# Shaping a minibinder for a nucleoside triphosphate pyrophosphatase

Our target is a nucleoside triphosphate pyrophosphatase from Bacteria candidate phyla.

Here is its sequence: MSTLILASASPQRKTLLEGLGLAFTVCPSAAEESLCTETDPVCRATVLARMKAEDVRVRHPDAWVLGCDTLVVSSSGTLLEKPVDAEDARRMLRLQSASASTVHSTLCLLSPEGESFEGISSSTVHFTTLADEQIEWWISTGEWKDRSGSFQIDGKGQLMIEKLEGDWSGVVGLPVFLLGDLFFQVGFSIQDFGKVDIFAG

And here is the 75-residue minibinder we start from: LPRRRSSKSSSPFARDYSRKEIKKVAKLVVKAAKKHGISVDEKYVERMLKEYLEDYDNLAIAAFAFIQYLKRAAQ

Folding the sequences together gives this model.
Amino acid sequence: MSTLILASASPQRKTLLEGLGLAFTVCPSAAEESLCTETDPVCRATVLARMKAEDVRVRHPDAWVLGCDTLVVSSSGTLLEKPVDAEDARRMLRLQSASASTVHSTLCLLSPEGESFEGISSSTVHFTTLADEQIEWWISTGEWKDRSGSFQIDGKGQLMIEKLEGDWSGVVGLPVFLLGDLFFQVGFSIQDFGKVDIFAG
Amino acid sequence: LPRRRSSKSSSPFARDYSRKEIKKVAKLVVKAAKKHGISVDEKYVERMLKEYLEDYDNLAIAAFAFIQYLKRAAQ
């Protein structure tokens, strides 16, 4: 009997996946991300999603595993991952102020047999001018923590973002349209969403 | 561990890796293995990563797979 496991601790990804009516469990990945030395953002995000899925699959060999990664690239080409502290978050917000950032969210769906189905969702986020007071306001919310680029688009974060070009769910962290595309590759159709155990055996 | 993937599409990150890249990742593997109480020679790791890349299409994935092998061999 096969199950679906989300290899992510992200509450936002869990909520998005729940919204599809799928049965799944959460098993956060403990992958050694430092092993990935890729510097090209698309390649890096793709490899990291696969590494996270592989780490969980080793521990759950009879399951389908969904790995995810989200990276932000500033308009100047600077890779913006999760901030290490508040000062790092301030630096990232200053880099994105009054400019456009690219958000790459990648998915890797691994079958129990180890076949991978992968894709990338890329979106552009346009920030308003962020004065120092607005940056400190955002830092005080704590919502910069554990977020690539030190922002989140939903909730209060929308106050900083003038325009989105792309997939809103991809900027949040789990691109729903891409996920549907991967499921189609493994034999599911759009009408199968809403069934509790589409991977059950 | 997965050794070879059956896929109908090209891998977006399949490429040849330079000696410098393999050496860099080999150092990271040695460091990661040490966290698990495993001591391995860096040159041995370099050779094994080259061999693993015959079956894996990405260096980080090959490194992950080799670390899993080391953990099993140490038990």

Every structure and every effect on binding here is computed, and none has been tested at the bench.

## 1. Position 25

We begin in the binder's first helix, with V to I at position 25. The valine just grazes target L35 and T37. This mutant ranks lower than the start, which remains the current lead. The model cannot place it reliably, so we can only suspect that the extra methyl group lacks room.

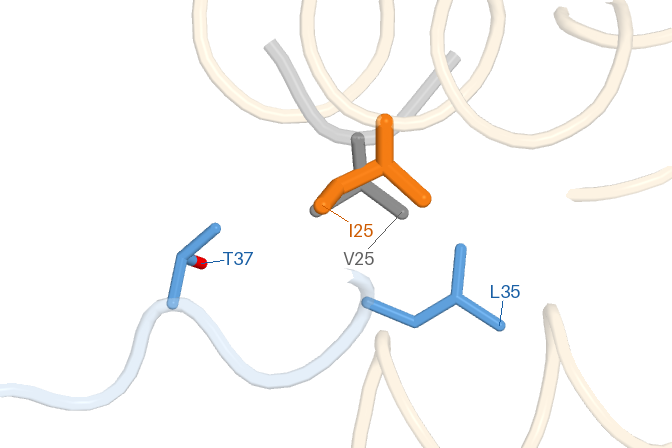
V to I at position 25 near target L35 and T37, with the old side chain gray, the new one orange and target residues blue. In every panel, a dashed line is a polar contact in that particular model; the discussion ignores those that don't recur across predictions.

## 2. Position 67

In the third helix, binder I67 rests against target L35. Take I to N at position 67. The predicted effect is negative, and no dependable binding arrangement emerges. A polar amide is probably a poor partner for that leucine.

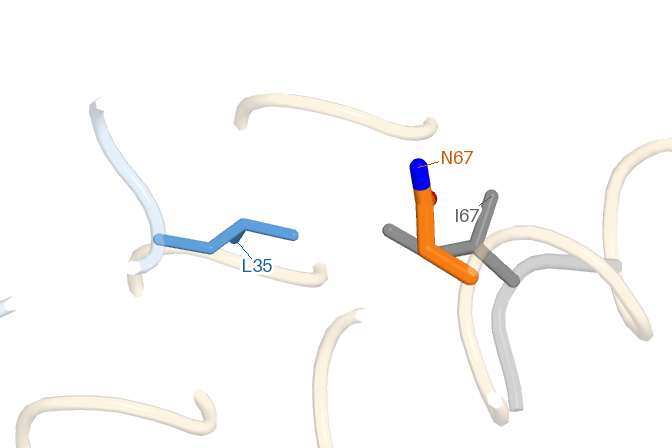
I to N at position 67, with target L35.

## 3. Positions 13 and 58

Now two loop edits together: F to Y at position 13 and N to L at position 58. Binder F13 touches target C43 and T46, while binder N58 hydrogen-bonds to target E38 and contacts V47. The pair is computed to be strongly unfavorable, and its placement is uncertain. Leucine cannot make that hydrogen bond, but tyrosine's added hydroxyl could also be responsible.

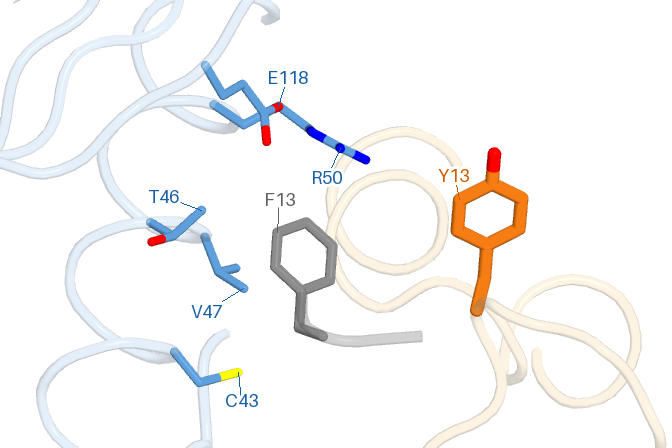
F to Y at position 13, overlaid on the earlier pose, with target C43, T46, V47, R50 and E118.

## 4. Position 13

What about F to D at position 13, replacing the ring that meets target C43 and T46? By the model, this mutant is less likely to bind. We have no trustworthy pose, but a short, charged side chain plausibly cannot replace the ring's nonpolar surface.

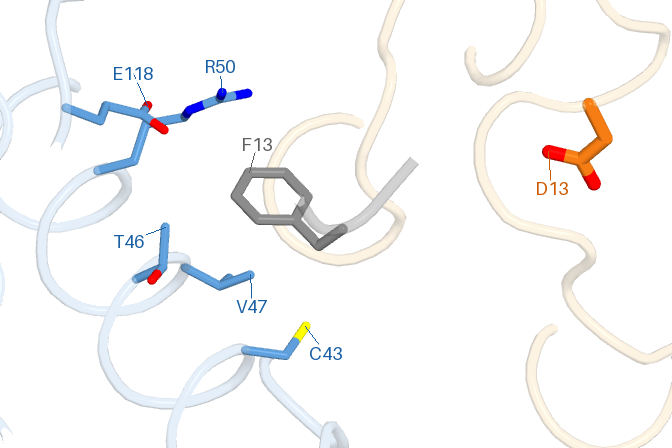
F to D at position 13, overlaid on the earlier pose, with target C43, T46, V47, R50 and E118.

## 5. Positions 25 and 61

Here we combine V to R at position 25 with I to K at position 61. The valine skims target L35 and T37; the isoleucine, in the third helix, lies against target R50 and M51. The mutant ranks far lower, with no clear docking position. Lysine might be repelled by R50, or arginine might crowd L35, and we cannot separate the two.

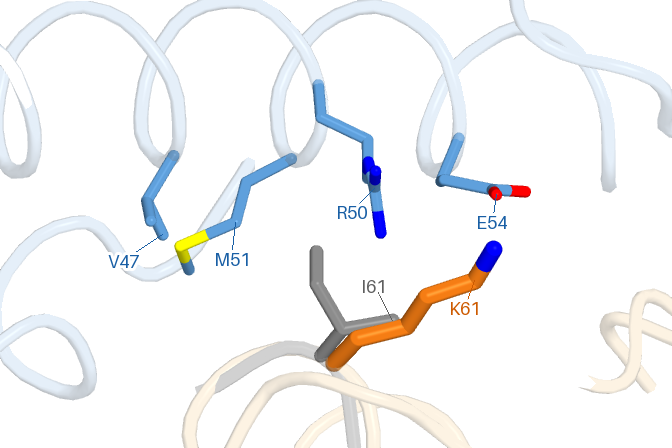
I to K at position 61, overlaid on the earlier pose, with target V47, R50, M51 and E54.

## 6. Position 60

Next door, A to G at position 60 removes a methyl group that touches target C36. The edit is predicted to be neutral, so we keep the current lead. Glycine only brushes target L35 and M51, which suggests the methyl contact contributes little.

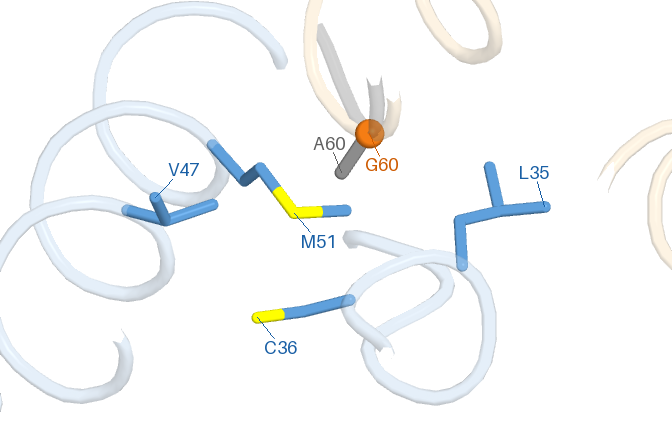
A to G at position 60, with target L35, C36, V47 and M51.

## 7. Positions 2 and 58

This mutant carries P to A at position 2 and N to E at position 58. The loop proline has no lasting target contact, while the asparagine meets target E38 and V47. The predicted effect is strongly negative, and the binding mode is unresolved. Repulsion between the new glutamate and E38 is a reasonable guess, though neither edit is tested alone.

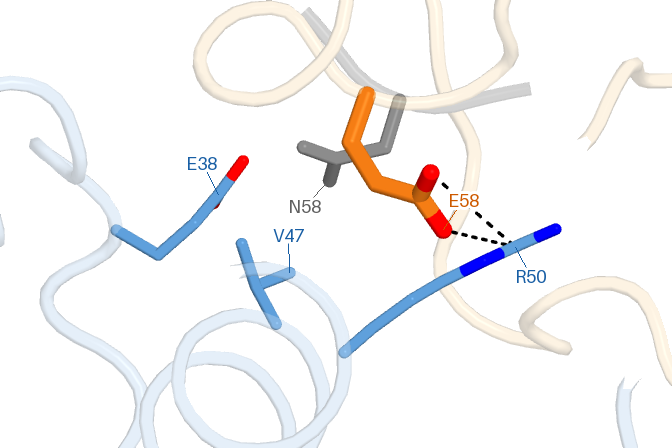
N to E at position 58, with target E38, V47 and R50.

## 8. Position 64

Back in the third helix, F to G at position 64 removes a ring lying across target E54, D55 and V58. This is computed to be highly favorable, and the mutant becomes the current lead.

Glycine itself hardly reaches target L35, but the binder shifts. Binder H36 gains a hydrogen bond to target E32, and binder Q68 gains one to target D55, while binder Y17 loses its bond to target E38. My reading is that a bulky ring beside two acidic residues obstructs a better fit. So a residue can make contacts and still be a liability.

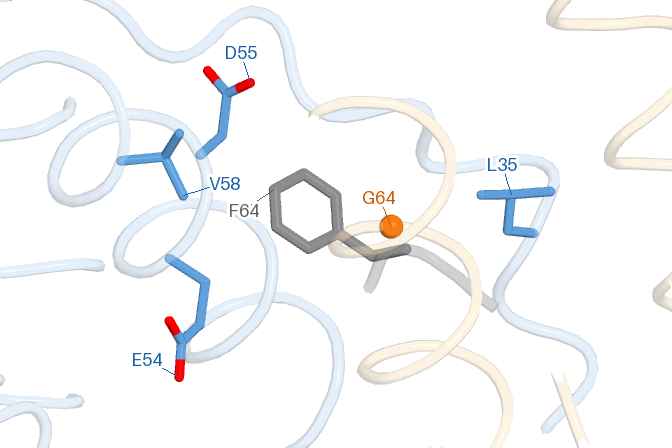
F to G at position 64, with target L35, E54, D55 and V58.

## 9. Positions 10 and 16

Consider S to K at position 10 with D to E at position 16. Neither original loop residue holds a steady contact with the target. The mutant ranks about level with the current lead, and we leave both edits behind. The pose moves, yet neither new side chain engages the target, which may explain the indifference.

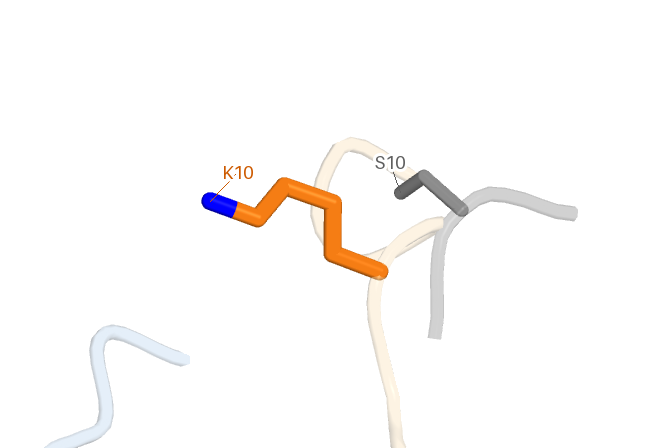
S to K at position 10, with no target residue near enough to show.

## 10. Position 58

Now a single edit, N to F at position 58, where asparagine still bonds to target E38 and touches V47. It is predicted to be severely deleterious. No reliable pose comes back, but here the cost belongs to one position. Added bulk, lost polarity or both could explain it.

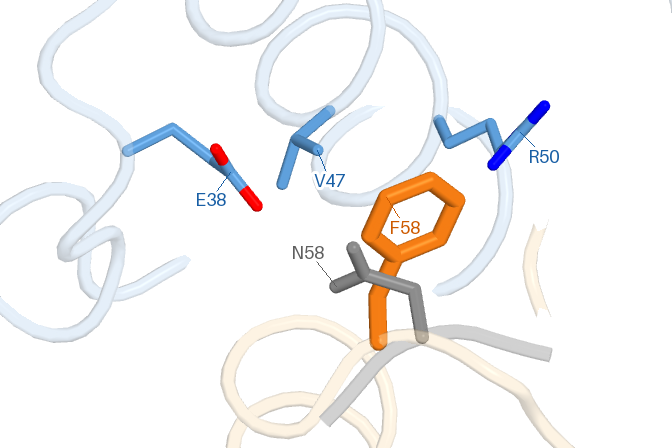
N to F at position 58, with target E38, V47 and R50.

## 11. Position 29

In the first helix, binder V29 makes glancing contact with target L35. With V to R at position 29, the design is far less likely to bind, by the model. Its placement is unclear, but a long, charged side chain may fit badly near that leucine or disturb the binder's own packing.

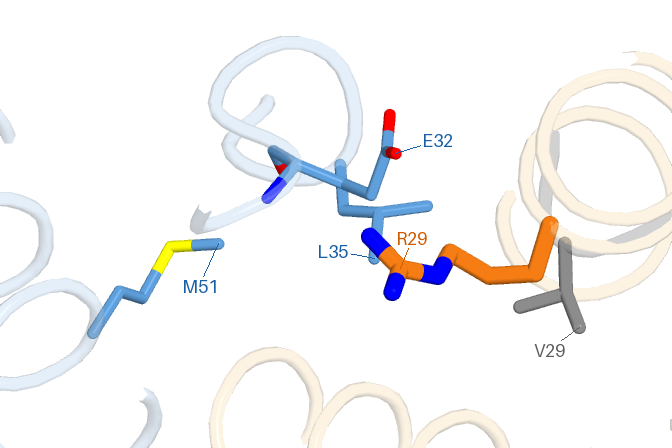
V to R at position 29, overlaid on the earlier pose, with target E32, L35 and M51.

## 12. Positions 58 and 60

Let's pair N to V at position 58 with A to Y at position 60. In the current lead, the asparagine engages target E38 and V47, and the alanine touches target C36 and M51. The combination is computed to be unfavorable.

Valine keeps only a faint contact with target R50. Tyrosine spreads over target L35 through E38 and V47, hydrogen-bonding to T37 and E38. Binder F13 gains target E38 and V47, and binder I61 trades target V47 for E54. These added contacts do not explain the drop; losing the asparagine may outweigh them.

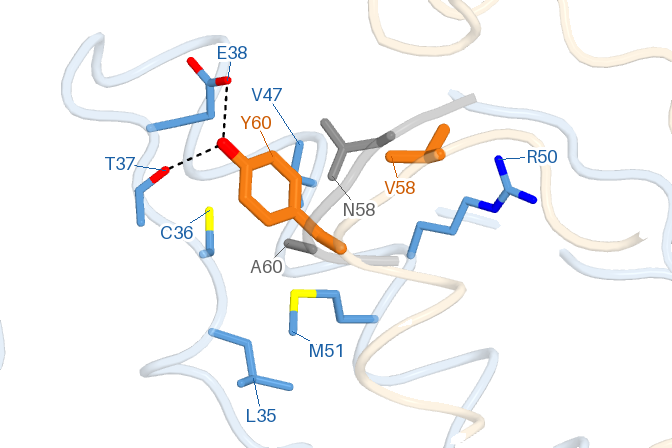
N to V at position 58 and A to Y at position 60, with target L35 through E38, V47, R50 and M51.

## 13. Positions 61 and 68

Both edits here are in the third helix: I to M at position 61 and Q to H at position 68. The isoleucine sits against target V47, R50 and M51, and the glutamine hydrogen-bonds to target D55. This mutant ranks lower. Methionine keeps R50 and M51 but exchanges V47 for E54, while histidine touches target V58 without bonding to D55. Either loss could matter.

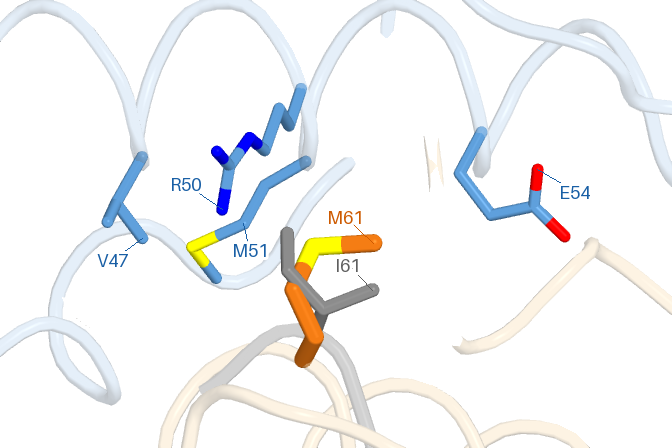
I to M at position 61, with target V47, R50, M51 and E54.

## 14. Position 67

With I to L at position 67, we move a branch on a side chain that leans on target L35. The predicted effect is positive, and this becomes the current lead. Leucine retains L35 and also reaches target E32, although binder H36 loses its hydrogen bond to E32. Recall how asparagine fares here: the site seems to prefer a nonpolar side chain, with leucine's shape fitting better than isoleucine's.

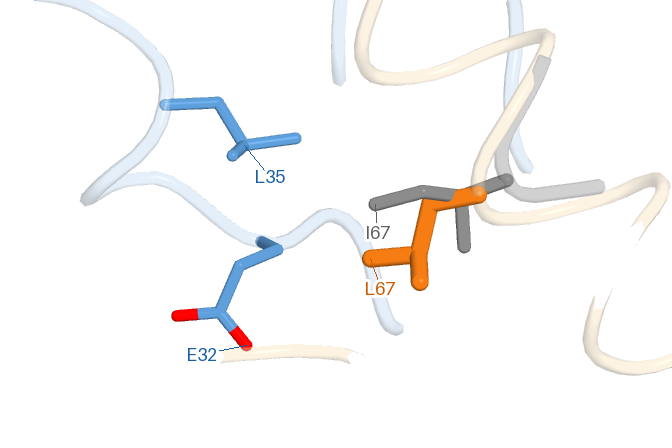
I to L at position 67, with target E32 and L35.

## 15. Positions 56 and 64

We turn to Y to L at position 56 with G to N at position 64. The loop tyrosine has no persistent target contact, and the glycine scarcely meets target L35. The pair is predicted to be beneficial, and we carry both forward.

Binder L56 also stays clear of the target. Binder N64 contacts target A31 and M51 and hydrogen-bonds to D55 and the backbone of E32. As the pose shifts, binder I61 gains target E54, binder Q68 bonds to the backbone of target A30, and binder F13 leaves target C43. A compact amide may suit this polar spot better than a ring or no side chain, though we cannot credit either edit alone.

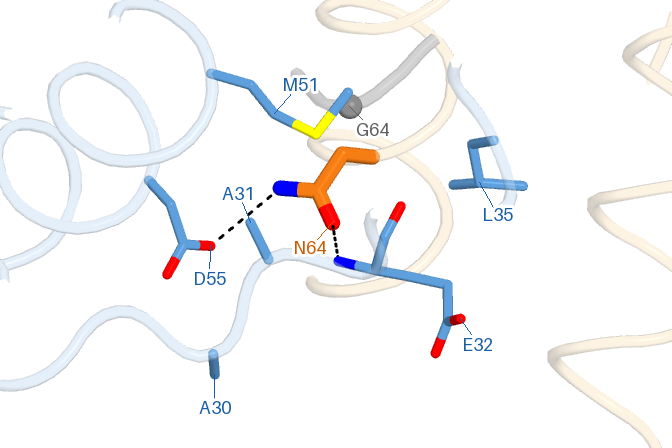
G to N at position 64, with target A30, A31, E32, L35, M51 and D55.

## What this target wants

That mutant is our best overall and ranks far higher than the start. Its net edits are Y to L at position 56, F to N at position 64 and I to L at position 67.

Here is its sequence: LPRRRSSKSSSPFARDYSRKEIKKVAKLVVKAAKKHGISVDEKYVERMLKEYLEDLDNLAIAANAFLQYLKRAAQ

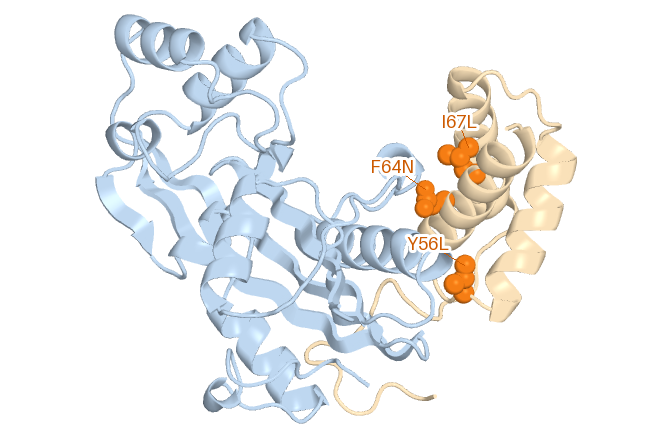
The final complex, with the target pale blue, the binder pale orange and side chains that differ from the start as orange spheres.

The model is confident in this interface, much of which comes from the binder's third helix. The predictions favor nonpolar side chains around target L35, supplied by binder L28, A63 and L67. They favor keeping binder I61 against target R50, M51 and E54. At position 64, they prefer glycine to phenylalanine, and the best design has asparagine there, with binder Q68 adding a hydrogen bond nearby.

In the loops, binder D57 forms a salt bridge with target R50, though no mutant probes it. The predictions favor the ring of binder F13 over target T46, V47, R50 and E118, and asparagine at binder position 58 beside target V47. Every mutant replacing that asparagine ranks lower, yet its bond to E38 is absent from the final model, so size or loop shape may matter too.

What should we avoid? The predictions argue against aspartate at binder position 13, larger side chains at 25 and 29, phenylalanine at 58 or 64, and asparagine at 67.